Side-chain replacements in a nanobody against a HAD-IB family hydrolase

The target was a HAD-IB family hydrolase from a candidate division WOR-3 bacterium, possibly a single domain of it.

Target sequence: MSKACFFDLDGTLIPNPSSEVRFLKILFKKLQISPSGVVIWFLESLFKYKNFKNSKAYYHGLKAEHIYKVLKSSQNKIIKAISQKAIDHIEQKRKEGYRLFLITGAPDFIAQVVSDYLKLEGFYASFLEIRNGKYTGKIKGKIPFGKNKEFILKEIARREGIELKNSITYADHHKDIHFLEASGIFFAVNPTKKLRKIVPQNQILIWD

Starting nanobody, numbered sequentially along the chain: EVQLVESGGGLVQAGGSLRLSCVASGIDDDLISMAWYRQPPGNERDWVATITVGYGSYADSVKGRFTVSRDNAKNTLYLQMNSLEPEDTATYYCWDYAHQIWGQGTLVTVSS

The predicted pose of the binder on its target:
């Protein structure tokens, strides 16, 4: 049975603001959408989807080819946002024989950029549905938020023959407590105030 | 129900080329995040390449020799393998991230 590290992305490997916010700022600027247009865009997305925070409706109708072009021109900004302390920690765990995985609510194309740069074994992300070259705004598969992160981690471990009691989970947010506790070892990285109160000091990491 | 079927494996001499195909059925134009993995004889499965929105990423051992691509009109993922080496001998699997499924595999044997 092998052992693994499971990393959250936003707030953990990449300090705030999130990788997706960084990408969306560039995307909306390239679309020449005014600040009021951004607000309207989000309101329309909220109206169309009853579970707005569990969808990516703001991508609806965008051409995948256009997202690719924006990603290529902006990926270095995402990569530079990764904490050097996170990079060093990952390399140490690789030398210790840990398999390395990313589980994130970020879009799949952002997760791929990060996973490629950090040479991670695999990732689970918000896999954005595409039809006829355009995004639909829907997320395919299980949505990697909240309790679902724990489920996804356990499914990866079962499929890959990973022993969770010798594995490590990393996240920043108290809403990820079930994800953190799914492995035998966990670290609260840059923890929220609520998470910091319930985690021993020796399980806190600061990756600024 | 989504199914993945690999093909194109076989015996090839070192220095040669092969193109692997992975055809998805039970899907309607949403091949999005796909990968190739390989399992050398007697070893664990290794990541080879991933493609998402059109961006291909590669394991260091295959960079410059292998190219991942897809044809959404045919619901097919490809792996073009050039300058093959005996160390590339493995069963090659395609992986669909969104549906969390493997294909059955196709064997590639590279003779020296």
């Amino acid at each position: 049975m092998s052992k693994a590290c499971f990393f959250d992305l936003d707030g953990t490997l990449i300090p705030n603001p999130s990788s997706e916010v960084r990408f969306l700022k560039i995307l909306f600027k390239k679309l020449q959408i005014s600040p009021s247009g951004v607000v309207i865009w989000f309101l329309e997305s909220l109206f169309k989807y009853k579970n707005f925070k569990n969808s990516k409706a703001y991508y609806h109708g965008l051409k995948a080819e256009h997202i690719y072009k924006v990603l290529k021109s902006s990926q270095n900004k995402i990569i530079k946002a990764i904490s050097q302390k996170a990079i060093d920690h990952i390399e140490q765990k690789r030398k210790e024989g840990y398999r390395l995985f990313l589980i994130t609510g970020a879009p799949d194309f952002i997760a791929q950029v990060v996973s490629d740069y950090l040479k991670l074994e695999g990732f689970y992300a918000s896999f954005l549905e595409i039809r006829n070259g355009k995004y639909t705004g829907k997320i395919k598969g299980k949505i990697p938020f909240g309790k679902n992160k724990e489920f996804i981690l356990k499914e990866i471990a079962r499929r890959e023959g990973i022993e969770l009691k010798n594995s490590i989970t990393y996240a920043d947010h108290h809403k990820d407590i079930h994800f953190l506790e799914a492995s035998g070892i966990f670290f609260a990285v840059n923890p929220t105030k609520k998470l910091r109160k319930i985690v021993p000091q020796n399980q806190i990491l600061i990756w600024d | 129900e989504v199914q993945l079927v690999e093909s194109g494996g076989g015996l090839v001499q070192a220095g040669g080329s092969l193109r692997l195909s992975c055809v998805a059925s039970g899907i309607d134009d949403d091949l999005i995040s796909m990968a190739w993995y390989r399992q050398p004889p007697g070893n664990e499965r290794d990541w080879v390449a991933t493609i998402t929105v059109g961006y291909g990423s590669y394991a260091d051992s295959v960079k410059g020799r292998f190219t991942v691509s897809r044809d959404n009109a045919k619901n097919t993922l490809y792996l073009q393998m050039n300058s093959l080496e005996p160390e590339d001998t493995a069963t090659y699997y395609c992986w669909d991230y969104a549906h969390q499924i493997w294909g059955q595999g196709t064997l590639v044997t590279v003779s020296s």

All structures and binding effects described here were predicted by computation, and none was measured in an experiment.

1. The first replacement was S33D in CDR1, where the serine donated a hydrogen bond to target D108 and lay against target F127. The variant ranked far lower than the starting design, which remained the baseline. No reliable binding pose emerged, probably because the new carboxylate would face the like charge of D108.

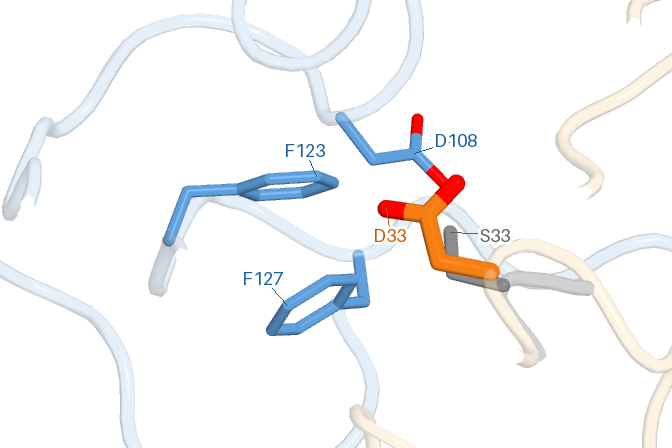
S33D overlaid on the starting pose near target D108, F123 and F127, with the old side chain gray, the new one orange and target residues blue. Here and below, any dashes link polar atoms that lie close in one sampled model; the text counts only contacts that most of the models share.

2. In CDR3, A98 rested against target F127. With A98M the modelled interface deteriorated, and the alanine was kept. Methionine still touched F127 and also reached target K140, but binder I32 lost contact with target I130. The longer side chain may have disturbed the fit of CDR1.

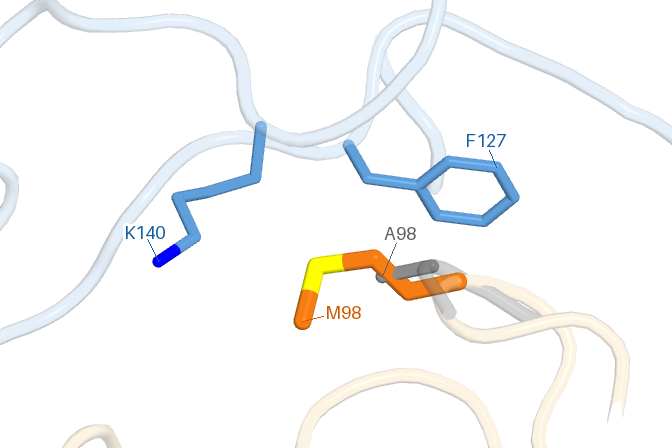
A98M with target F127 and K140.

3. H99R changed the next CDR3 residue, which only grazed target K140. The variant was predicted to bind better and became the baseline. Arginine placed a positive charge near that lysine, so the local contact did not explain the gain. A new backbone hydrogen bond between binder T52 and target Q112 may have contributed.

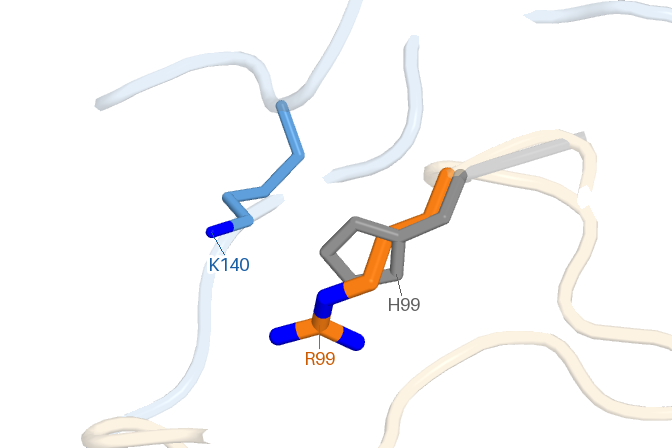
H99R beside target K140.

4. D28 in CDR1 held target R131 through a salt bridge and a backbone hydrogen bond. D28Y ranked about level with the baseline and was not adopted. Tyrosine lay against R131, while binder D29 shifted from that arginine to target E129. Contact with the aromatic ring apparently made up for the lost polar interactions.

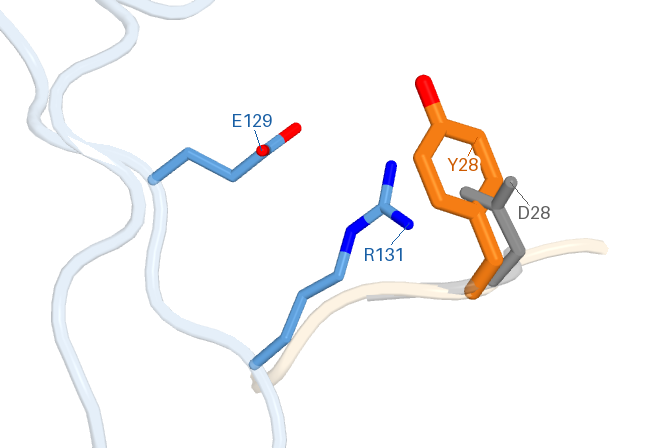
D28Y with target E129 and R131.

5. This step returned to the CDR1 serine that bonded to target D108 and touched F127, now with S33A. The modelled interface improved, and the replacement was carried forward alongside R99. Alanine kept the F127 contact but gave up the hydrogen bond, and binder I32 lost target I130. Burying a hydroxyl costs its interactions with water, and the bond to D108 may not have repaid that cost. Together with step 1, this suggested a site suited to a small, uncharged group.

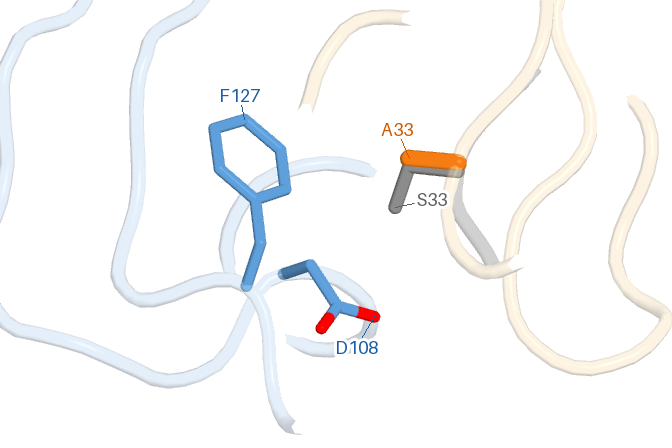
S33A with target D108 and F127.

6. Y97I replaced a CDR3 tyrosine that lay against target F127. The variant was predicted to bind worse and was set aside. Isoleucine still reached F127, but binder D29 lost contact with target K140. A branched aliphatic group probably matched this aromatic surface less well than a flat ring.

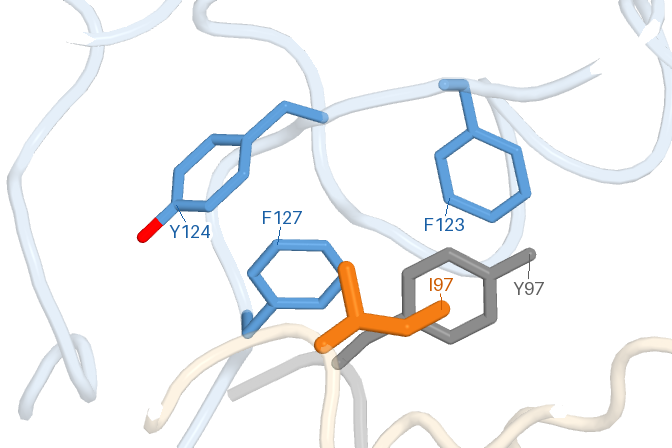
Y97I near target F123, Y124 and F127.

7. In CDR2, S57 formed a hydrogen bond to Q112 and touched D116, both on a target helix. S57L ranked much lower, so the serine stayed. Leucine touched both residues but could not supply the hydrogen bond. Binder T50 also lost its backbone bond to Q112, Y55 no longer nestled against that glutamine, and D29 lost target K140. A bulky nonpolar group seemed to disrupt the polar network around Q112.

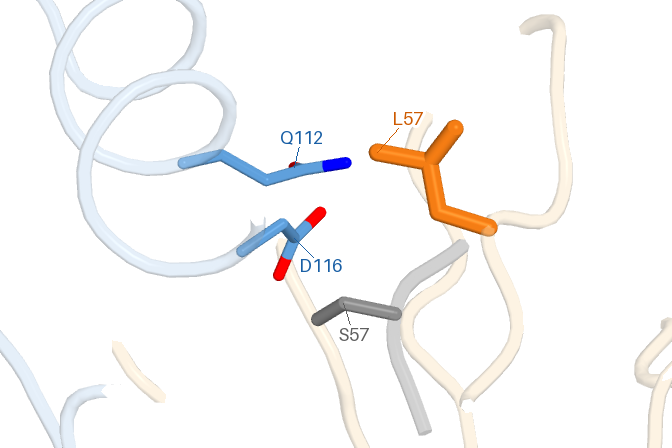
S57L with target Q112 and D116.

8. G54V added a side chain at a CDR2 position that made only slight contact with target Y68. The modelled interface deteriorated, and the baseline was unchanged. Valine sat against Y68, but binder T50 and T52 lost their backbone hydrogen bonds to target Q112, and I32 lost target L128. Glycine permits backbone angles that valine resists, and the loop may have needed that freedom.

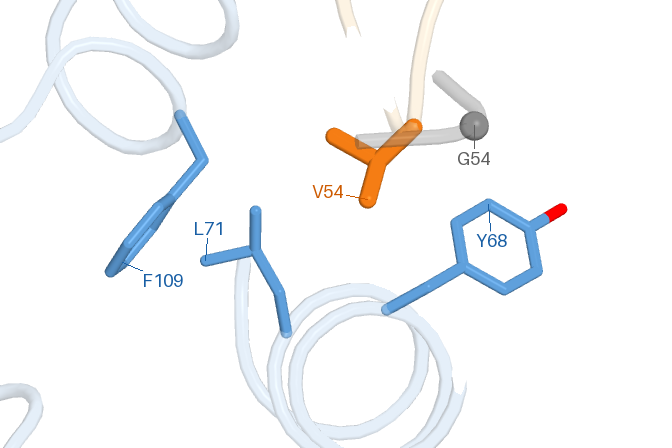
G54V near target Y68, L71 and F109.

9. T52 in CDR2 touched target D108, F109 and Q112, bonding to the glutamine through both backbone and side chain. T52S left predicted binding essentially unchanged, and threonine was retained. Serine bonded to Q112 and Y68 of the target, and binder Y37 gained a hydrogen bond to the target backbone at E121. Meanwhile, the D108 and F109 contacts disappeared, as did the backbone bonds to Q112 from positions 50 and 52 and some CDR1 packing. Gains and losses apparently balanced.

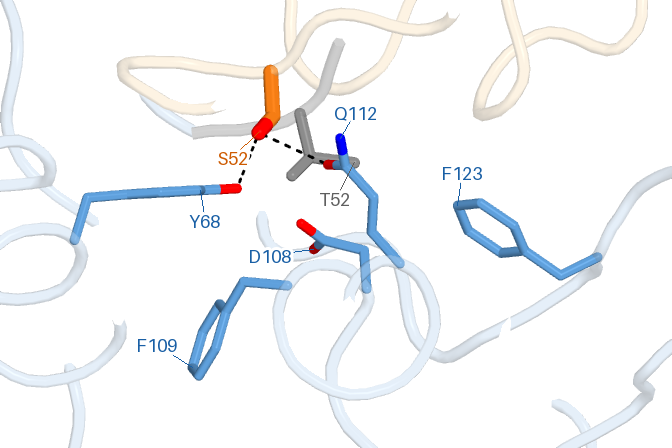
T52S among target Y68, D108, F109, Q112 and F123.

10. D30L altered a CDR1 residue fitted against a target loop. The aspartate made a main-chain hydrogen bond with I130, touched I130 and R131, and bonded to the backbone of N132 and G133. The variant ranked far lower and was discarded. It had no dependable pose, plausibly because leucine could not accept hydrogen bonds from the loop's backbone amides.

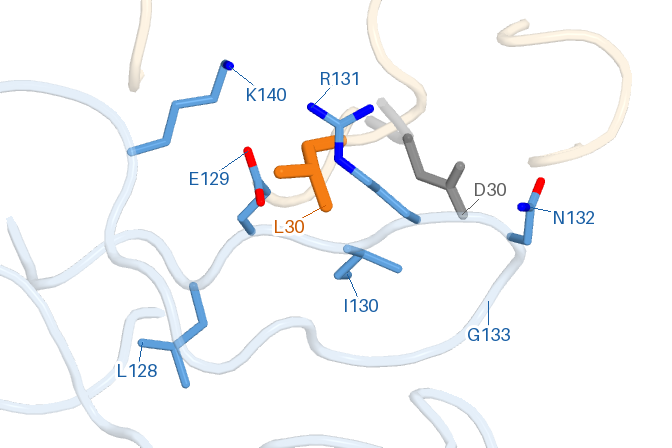
D30L overlaid on the baseline pose beside target residues L128 to G133 and K140.

11. D30I replaced the same aspartate, with its hold on target I130 to G133. This variant was predicted to bind much worse, and D30 stayed. The nanobody shifted, isoleucine made no lasting contact, and binder D29 lost target R131 and K140. As with leucine, a nonpolar side chain seemed unable to secure this loop.

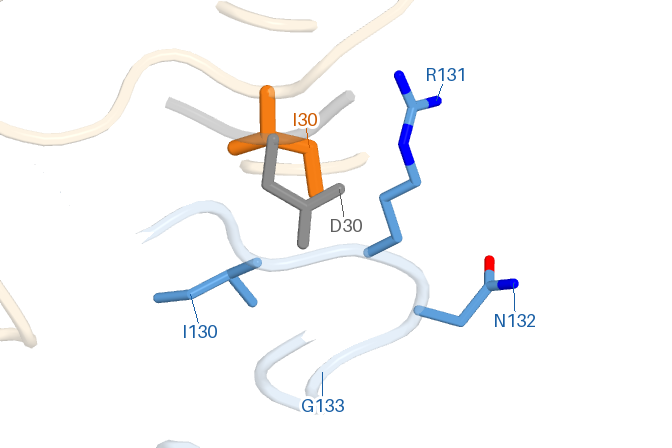
D30I with target I130, R131, N132 and G133.

12. At the base of CDR3, W95 lay against target R159. With W95E the modelled interface deteriorated sharply, so tryptophan was kept. Glutamate formed no salt bridge with R159 and instead sat near the like charge of target E160. New framework contacts, from binder Y37 and W47 to target E121 and from R45 to E160, did not compensate. Both repulsion and the loss of a broad ring against the arginine probably mattered.

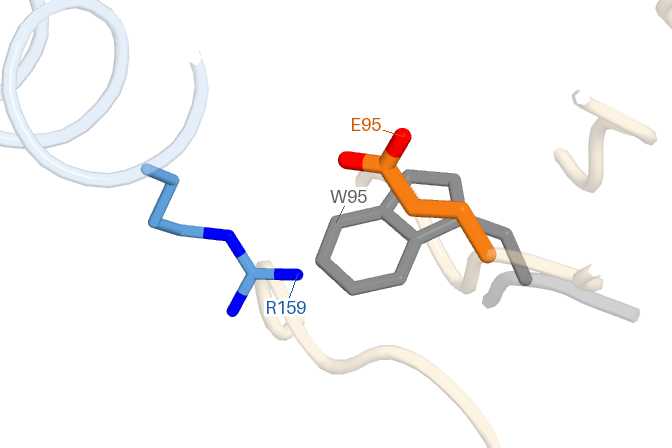
W95E beside target R159.

13. I51T changed a CDR2 residue that scarcely reached target Q112. The variant ranked lower and was not kept. Threonine had no persistent target contact, while binder T50 lost its backbone bond to Q112, V53 lost target F109, and I32 lost target L128. Isoleucine at this position usually points into the nanobody core, so it may have supported the loop from behind.

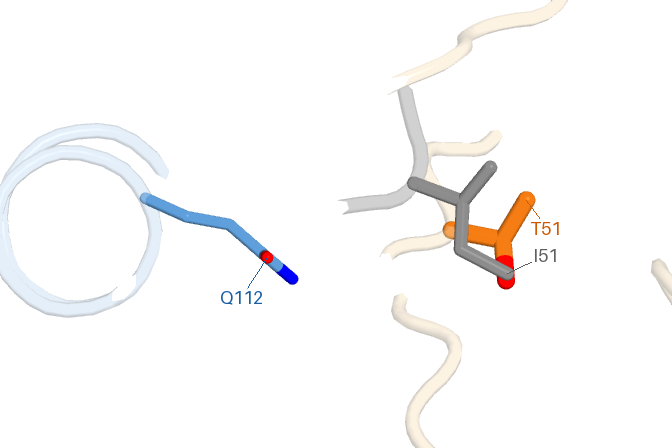
I51T near target Q112.

14. R99L replaced the CDR3 arginine from step 3, which touched target K140 despite their like charges. The modelled interface improved, and the design carrying A33 and L99 became the baseline. Leucine preserved the K140 contact without the repulsion, although binder T52 lost its backbone bond to target Q112. The order of histidine, arginine and leucine suggested that contact with the lysine's hydrocarbon stem helped, especially when it came without a positive charge.

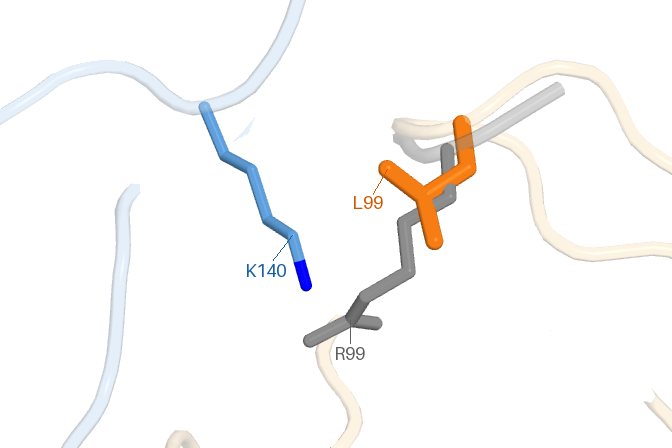
R99L beside target K140.

15. D30S put a small polar residue in place of the CDR1 aspartate that gripped target I130 to G133. The variant ranked far lower, leaving the baseline as it was. Serine kept the contact and main-chain bond with I130, and binder T52 regained its backbone bond to target Q112, but position 30 no longer engaged R131, N132 or G133. Since leucine, isoleucine and serine all fared poorly, the carboxylate's bonds to the target backbone were probably what mattered.

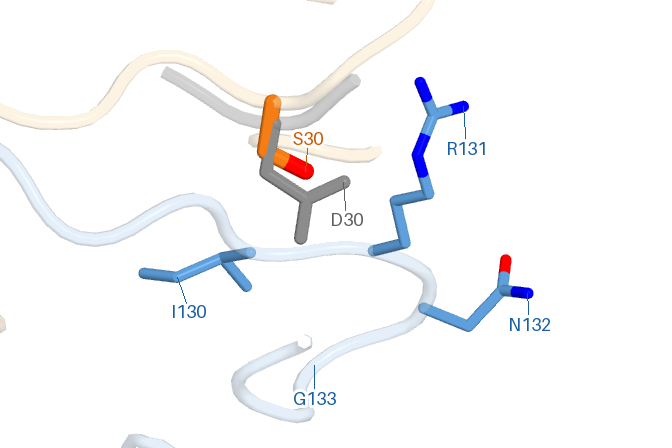
D30S with target I130, R131, N132 and G133.

The best design overall was the one from step 14, which differed from the start by S33A/H99L. It ranked far higher than the starting nanobody, and its interface was predicted with confidence.

Final sequence: EVQLVESGGGLVQAGGSLRLSCVASGIDDDLIAMAWYRQPPGNERDWVATITVGYGSYADSVKGRFTVSRDNAKNTLYLQMNSLEPEDTATYYCWDYALQIWGQGTLVTVSS

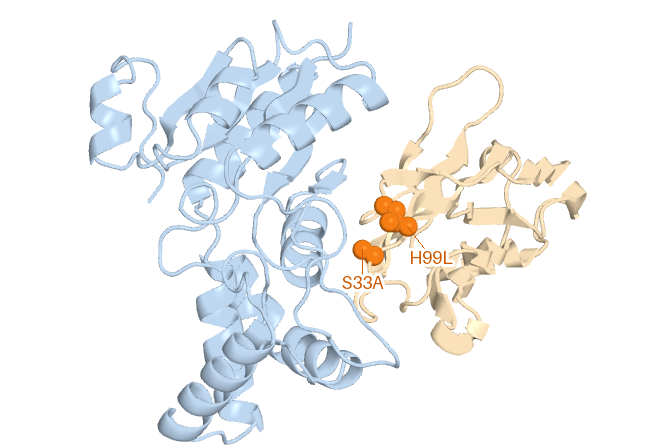
The whole final complex, with the target pale blue, the binder pale orange and the side chains changed by S33A/H99L as orange spheres.

In CDR1, the predictions favored aspartate at binder position 30, bonded to the target backbone at N132 and G133, and alanine at 33, against target F127. Position 28 tolerated either aspartate or tyrosine beside target R131.

In CDR2, the modelled interface centered on target Q112, held by binder T50, T52, Y55 and S57, with V53 against target Y68 and F109. The predictions favored a small hydrogen-bonding residue at 57, threonine or serine at 52, and I51 and G54 as likely supports for the loop's shape. In CDR3 they favored tryptophan at 95 against target R159, tyrosine at 97 and alanine at 98 against target F127, and leucine at 99 against target K140.

The predictions argued against acidic side chains near target D108 or E160, extra bulk at binder positions 54, 57 and 98, and above all the loss of D30.